Reshaping a minibinder against a JAB1/MPN/MOV34 domain

The target is a JAB1/MPN/MOV34 metalloenzyme domain-containing protein from Planctomycetota: MIQPIPKPAPVRERDKEAKQVGIVYDDATLVFVHERVLEEILDYSEQDATRELGGFLVGGVYVDSREYVEIAHYVPAVDVKSRAASLTFTHETWAAMTREVQRRYPEDMVVGWHHTHPNFGVFLSGYDLFVHKNFFSEPWQVAMVVDPQRTEFGFFQWRCGEIVDCGFVCVRDGGHGAAEPAECSGDKVD

The starting binder has 66 residues: MTKEEFMEDRKQIIQDLLNIMGKTAEEVREEILDLLDLYLIEHPTEENIENKKQFLESELYKKYFE

Backbone model:
Amino acid sequence: MIQPIPKPAPVRERDKEAKQVGIVYDDATLVFVHERVLEEILDYSEQDATRELGGFLVGGVYVDSREYVEIAHYVPAVDVKSRAASLTFTHETWAAMTREVQRRYPEDMVVGWHHTHPNFGVFLSGYDLFVHKNFFSEPWQVAMVVDPQRTEFGFFQWRCGEIVDCGFVCVRDGGHGAAEPAECSGDKVD
Amino acid sequence: MTKEEFMEDRKQIIQDLLNIMGKTAEEVREEILDLLDLYLIEHPTEENIENKKQFLESELYKKYFE
């Protein structure tokens, strides 16, 4: 069980550089996503609306007055060996992505996953719920779903042992030596 | 996970893939089998191995894939 590390939230005294989107629950882990990462995921999701895409959300779990998860990077699932080039994470794909996260971000961890629902809507299917329950079972791990054809996205988190849709905080400029912040573009939460 | 929970999860997965996501029965069968393989590689308990065997022999599997 990973213990959260004390770290000032990326939006300390400067609330105006952060935007809360959707319903944030007081009894669940607070979700932070950097605007550059959110934009990267949305751009990736739009690259191919003819099939389902996905990847890992990378960052850390911390505490500053309350537990929060920080989504600081994204590692897309590359289809190096797939029967139908489908979303389904085979063991080989899973292992390859895990190695890539360790290589690129050795001080971070997988904090969740992302996938697309081209014109299917923003929800967790039975397949997705099974994946989340069995492979992303830490209370701070989240799921992100993007429908690139409907231009909608949302996050899902553990809350009191259930998986629910949730809000998040979009952060400009990452909180460490970042360039001038860009305005958050991810205003919708389903 | 208990056998009952496992079978209900399988049923929900099959129904969502067929009815909401519009996949063919063959596509759903392939995805279910891939997920089971991943699941057992990552969670190789005797209970899970037995749940897979019981699913593949179940009336649920036969109904959708045979």

The target's site is rich in aromatic rings. Helices present His91, Trp94, Tyr127, Phe130 and Phe135, while loops supply Phe120, Phe123 and the charged Glu52 and Arg83. The binder meets them mainly with its first two helices. All structures and binding outcomes here are computed estimates, and none has been measured.

Each candidate carries substitutions in the binder and is compared with the working design, the best so far, which it replaces only if it improves on it.

Would ordering E30Q with E31L give us a better binder? In the binder's second helix, Glu30 forms a salt bridge with the target's Arg83, and Glu31 grazes Thr88 and Tyr127. No, the prediction is a worse binder, with no reliable placement on the target. Neutral glutamine cannot keep the charge pairing, which may matter, although both positions change together.

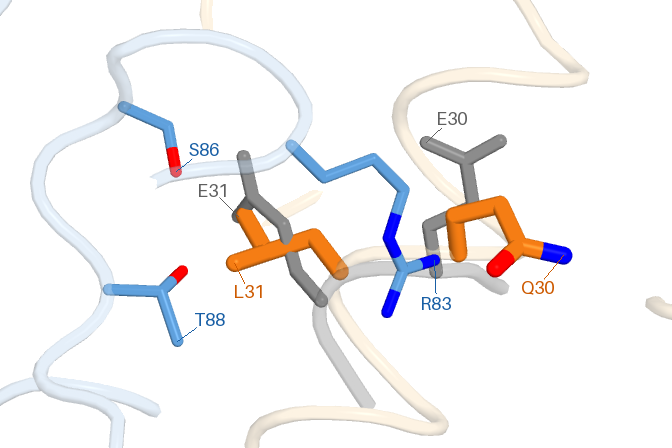
E31L and E30Q overlaid on the earlier pose, with old side chains gray, new ones orange, and the target's Arg83, Ser86 and Thr88 blue. These views use one predicted model apiece and draw its polar contacts as dashes; only those that persist from model to model count as bonds in the text.

Which direction does binding move with L35V and H43W? The binder's Leu35 rests against the target's Tyr127 and Phe130, and His43, in the loop after the second helix, hydrogen-bonds to the target backbone at Asn134. Downward, in the prediction, and the pose becomes uncertain. Valine is shorter and less suited to helices, and tryptophan may not reproduce histidine's bond.

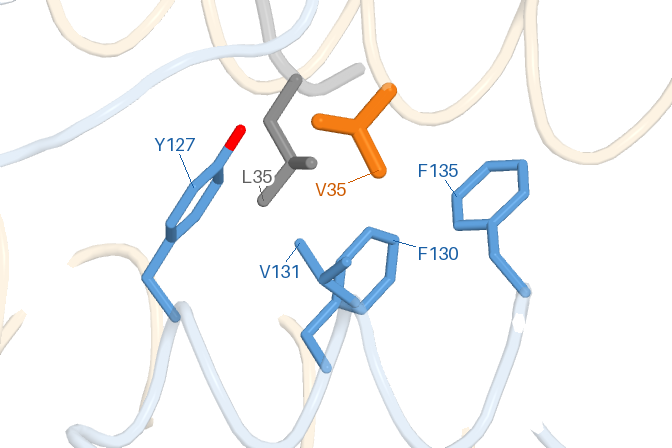
L35V beside the target's Tyr127, Phe130, Val131 and Phe135.

How do E30M and E42I change affinity? These second-helix glutamates meet the target's Arg83 and Phe135, respectively. They probably lower it, as the model finds no dependable pose. Again the candidate gives up a charge facing Arg83, though the branched isoleucine could also fit poorly.

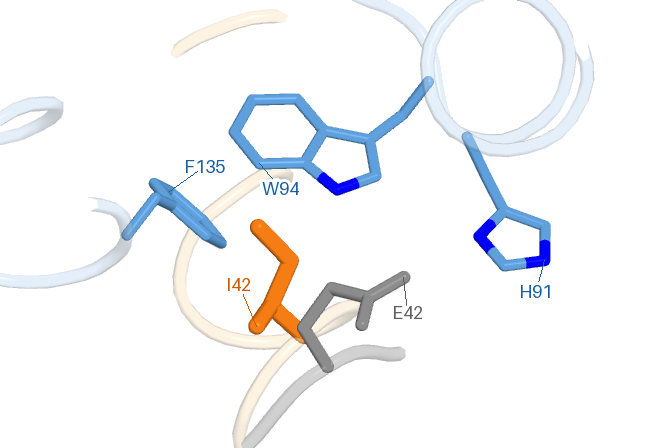
E42I overlaid on the earlier pose, near the target's His91, Trp94 and Phe135.

Would I13L with E42N be a better order? Ile13, in the binder's first helix, nestles against the target's Gly126, Tyr127 and Phe130, while Glu42 lies on Phe135. No, we expect a worse binder, and its position is unresolved. Leucine's different branching may spoil a close fit, or asparagine may be too short to cover Phe135.

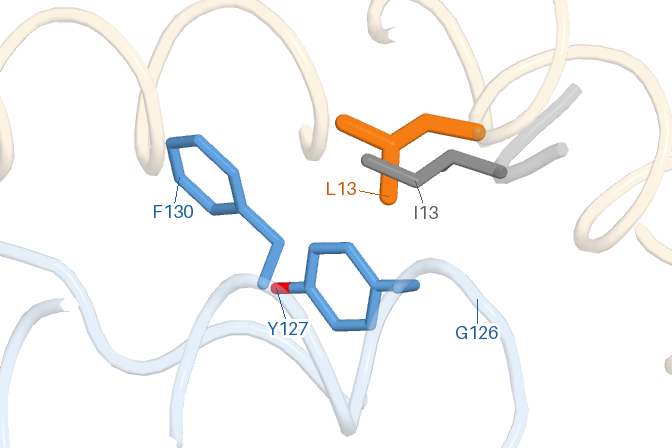
I13L beside the target's Gly126, Tyr127 and Phe130.

Where does binding go with D34E and Y39A? In the binder's second helix, Asp34 pairs with the target's Arg83 and touches Thr88, and Tyr39 covers Phe130, Asn134 and Phe135. Predicted binding goes down, without a trustworthy pose. Alanine removes a broad aromatic surface, and glutamate keeps the charge but may reach too far.

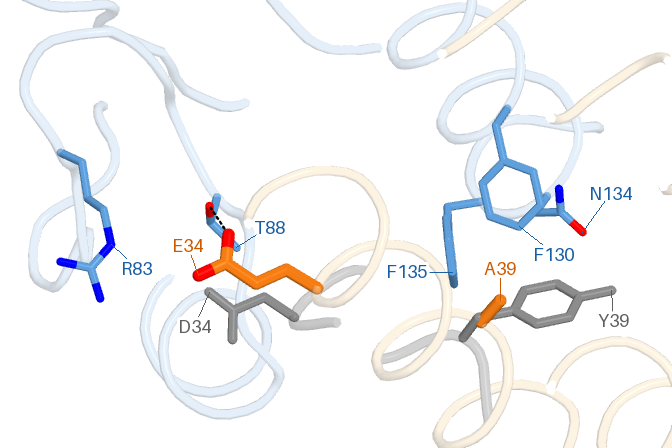
D34E and Y39A with the target's Arg83, Thr88, Phe130, Asn134 and Phe135.

What do D16N and L38E do to affinity? The binder's Asp16, in the first helix, hydrogen-bonds to the target backbone at Gly126, and Leu38, in the second, sits among His91, Trp94 and Phe135. They probably reduce it, and no clear arrangement emerges. Burying a carboxylate among those rings is a plausible cost, but Asn16 could contribute.

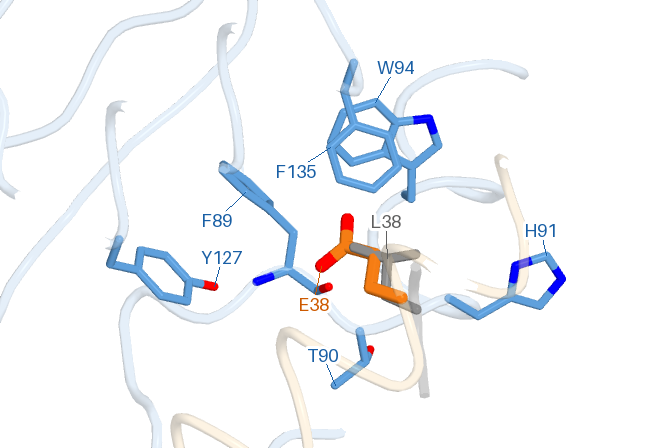
L38E overlaid on the earlier pose, near the target's Phe89, His91, Trp94 and Phe135.

Would ordering E31S with Y39S improve matters? The binder's Glu31 only brushes the target's Thr88 and Tyr127, whereas Tyr39 spans Phe130, Asn134 and Phe135. No, this is computed to be a worse binder, with an uncertain pose. Like alanine, serine strips the ring from position 39, and two serines may also loosen the helix.

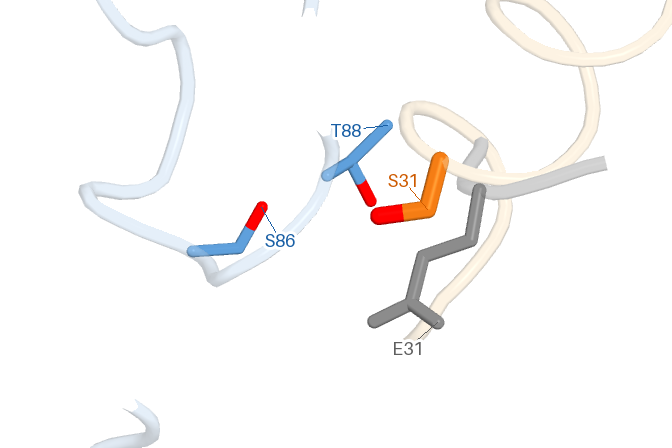
E31S overlaid on the earlier pose, beside the target's Ser86 and Thr88.

Which way does binding move with M21F, E42Y and K52F? The binder's Met21, in the first helix, touches the target's Phe120, Glu42 touches Phe135, and Lys52, in the third helix, makes no lasting target contact. Downward, by prediction, with no convincing placement. The contacts do not explain this, and we cannot tell which new ring is responsible.

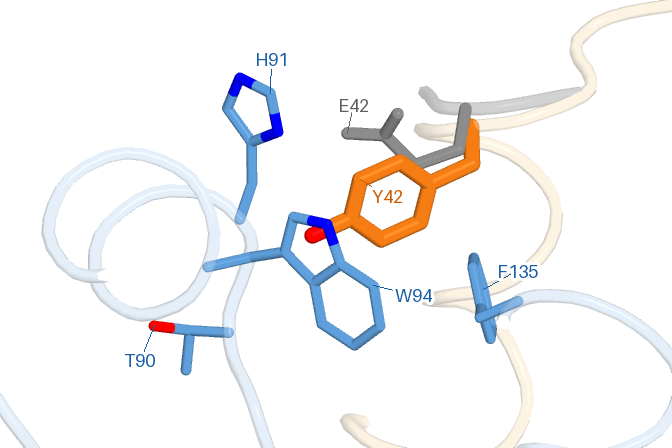
E42Y overlaid on the earlier pose, near the target's His91, Trp94 and Phe135.

How do R10D, I13Y and K23R affect affinity? The binder's Arg10 leans on the target's Phe130, Ile13 fits against Gly126, Tyr127 and Phe130, and Lys23, in a loop, pairs with the target's Glu52. They probably lower it, leaving the pose in doubt. Arginine preserves the loop's charge, so crowding by Tyr13 or the charge reversal at position 10 seems more likely to matter.

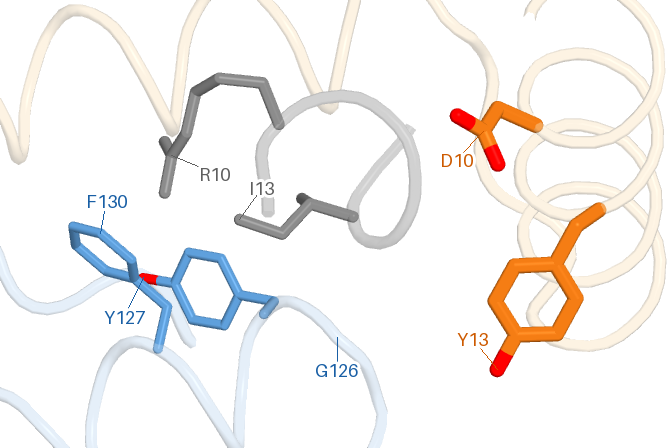
I13Y and R10D overlaid on the earlier pose, beside the target's Gly126, Tyr127 and Phe130.

Should we order E31R, L38P and Y39F? The binder's Glu31 skims the target's Thr88 and Tyr127, while Leu38 and Tyr39 cover the aromatic patch around Phe135. No, the model predicts a worse binder and cannot place it reliably. Proline lacks the backbone hydrogen a helix needs, making it the natural suspect. The starting sequence remains our working design.

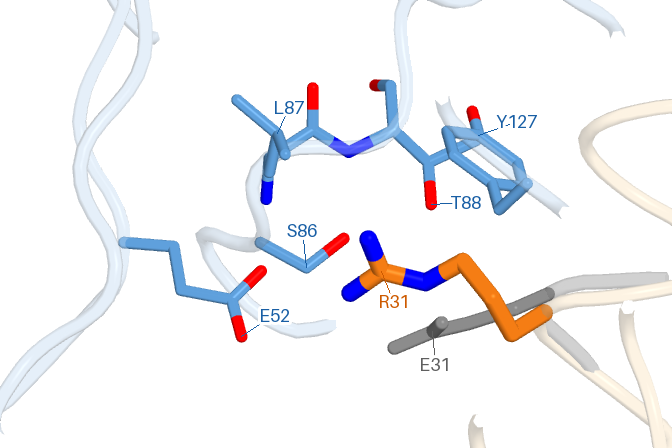
E31R overlaid on the earlier pose, near the target's Glu52, Ser86, Thr88 and Tyr127.

In which direction do Q12K, M21F and E42Y take binding? The binder's Gln12, in the first helix, grazes the target's Gly126, Met21 meets Phe120, and Glu42 meets Phe135. Sharply upward, in the prediction, and this becomes the working design. Lys12 settles against Gly126, Phe21 reaches His117, Phe120, Phe123 and Ser125, and Tyr42 lies against both Trp94 and Phe135. The new rings plausibly fill out aromatic patches at either end of the site. Yet both appeared in the weaker candidate with K52F, so either that substitution hurts, Q12K helps, or both.

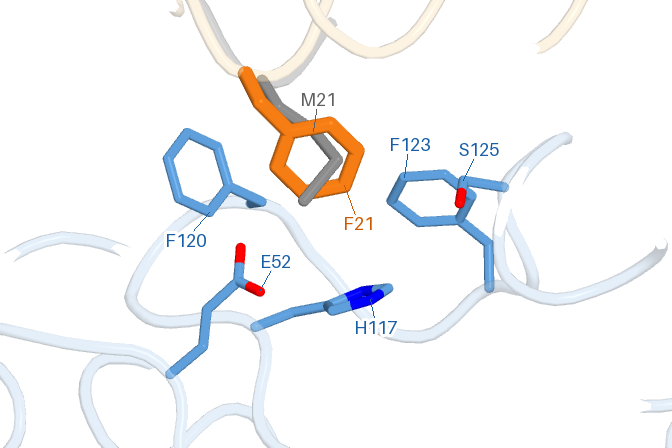
M21F among the target's His117, Phe120, Phe123 and Ser125.

What happens to affinity with D9G, E31S and L35W? In the new working design, Asp9 of the first helix touches the target's Phe130, Glu31 hydrogen-bonds to Ser86, and Leu35 rests on Tyr127 and Phe130. It probably falls steeply, and no reliable pose survives. Tryptophan may overfill leucine's space, glycine may weaken the first helix, and serine may fall short of Ser86.

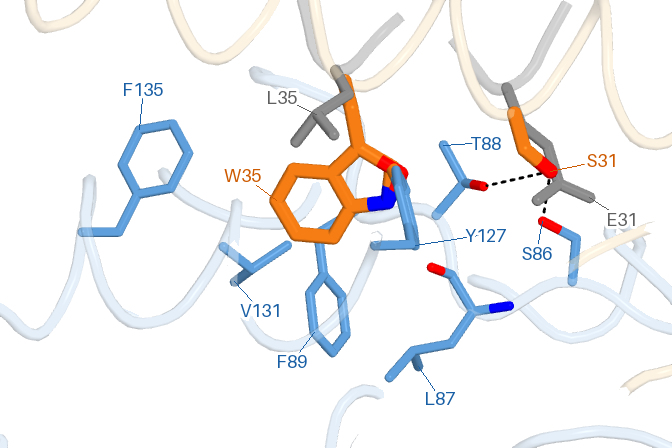
L35W and E31S near the target's Ser86, Thr88, Tyr127 and Phe135.

Would ordering K12H with D16H get us a better binder? The binder's Lys12 lies against the target's Gly126, and Asp16 bonds to that glycine's backbone. No, a far worse one is predicted, with its placement unresolved. Histidine may suit that bond less well than a compact carboxylate, and two rings may crowd this close approach.

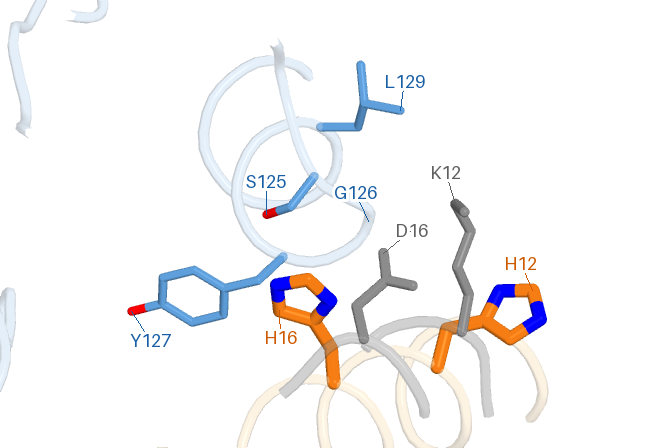
D16H and K12H beside the target's Ser125, Gly126, Tyr127 and Leu129.

Which direction does binding move with I20V, F21V and Y42D? The binder's Ile20 touches the target's Phe123, Phe21 fills the neighboring patch around Phe120, and Tyr42 covers Trp94 and Phe135. Far downward, the model says, and the pose is uncertain. All three side chains shrink, presumably giving up nonpolar contact at both ends of the interface.

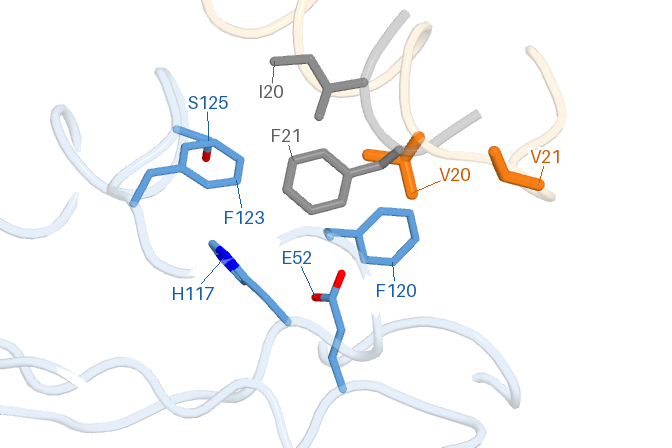
F21V and I20V overlaid on the earlier pose, near the target's His117, Phe120, Phe123 and Ser125.

How do R10L and L17D change affinity? In the binder's first helix, Arg10 lies against the target's Phe130, and Leu17 just brushes Tyr127. They probably raise it, and both enter the working design. Leu10 and Asp17 make only glancing contact with those same rings, so their own contacts do not explain the gain. Nearby, the binder's Asp9 gains a salt bridge to Lys133 and Lys12 reaches Leu129. Perhaps removing Arg10 frees Asp9 to pair with the target, but neither substitution is tested alone.

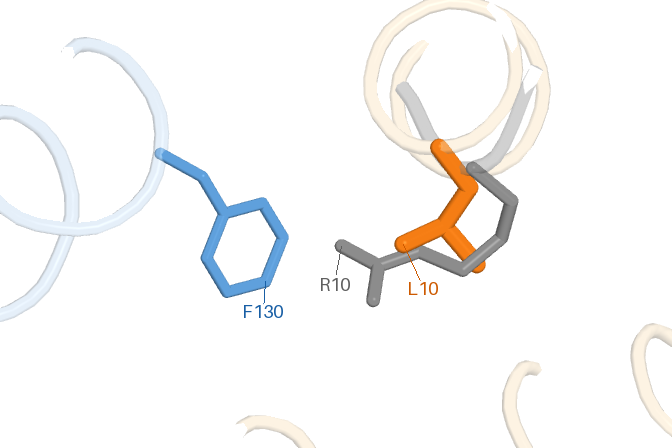
R10L beside the target's Phe130.

Would L10Q, K12Q and Y39F be worth ordering? The binder's Leu10 grazes the target's Phe130, Lys12 touches Gly126 and Leu129, and Tyr39 spans Phe130, Asn134 and Phe135. No, we expect a roughly equivalent binder, so the working design stays. Gln10 still grazes Phe130, Gln12 loses Leu129, and Phe39 loses Phe135, while the binder's Leu36 gains Phe130 and Tyr42 gains His91. These shifts may offset one another, and neither Lys12 nor the hydroxyl of Tyr39 appears essential here.

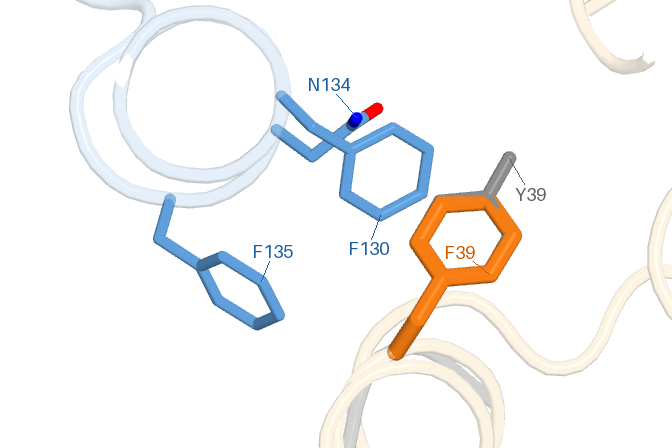
Y39F beside the target's Phe130, Asn134 and Phe135.

The best design overall carries R10L, Q12K, L17D, M21F and E42Y, and is predicted to bind far better than the start, with a confidently modelled interface: MTKEEFMEDLKKIIQDDLNIFGKTAEEVREEILDLLDLYLIYHPTEENIENKKQFLESELYKKYFE

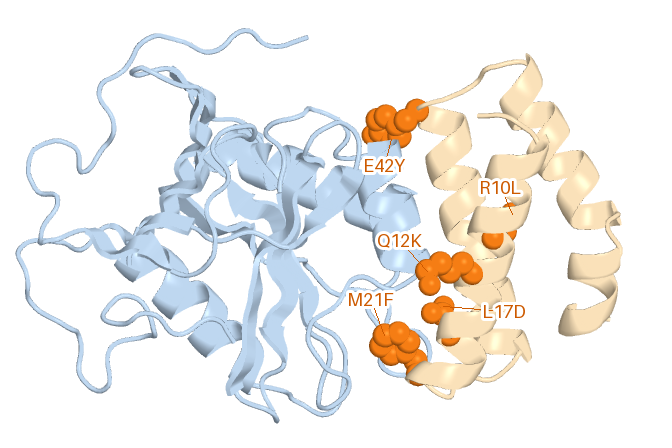
The final complex, with the target pale blue, the binder pale orange, and side chains that differ from the start as orange spheres.

What, then, does this target want? The predictions favor a nonpolar center, with the binder's Ile13 and Leu35 against the target's Tyr127 and Phe130, and Leu38 against Trp94 and Phe135. They favor rings around that center: Phe21, beside Ile20, at the target's Phe120 and Phe123; tyrosine or phenylalanine at position 39; and Tyr42 at Trp94 and Phe135. At the edges, the favored design has Glu30 and Asp34 facing the target's Arg83, Asp9 facing Lys133, and Asp16 and His43 bonding to the target backbone. Positions 10 and 12 seem more forgiving.

Because substitutions always come in groups, the warnings are inferences. The predictions argue against shrinking the rings, reshaping positions 13 and 35, neutralizing Glu30, or putting a charge or proline at position 38.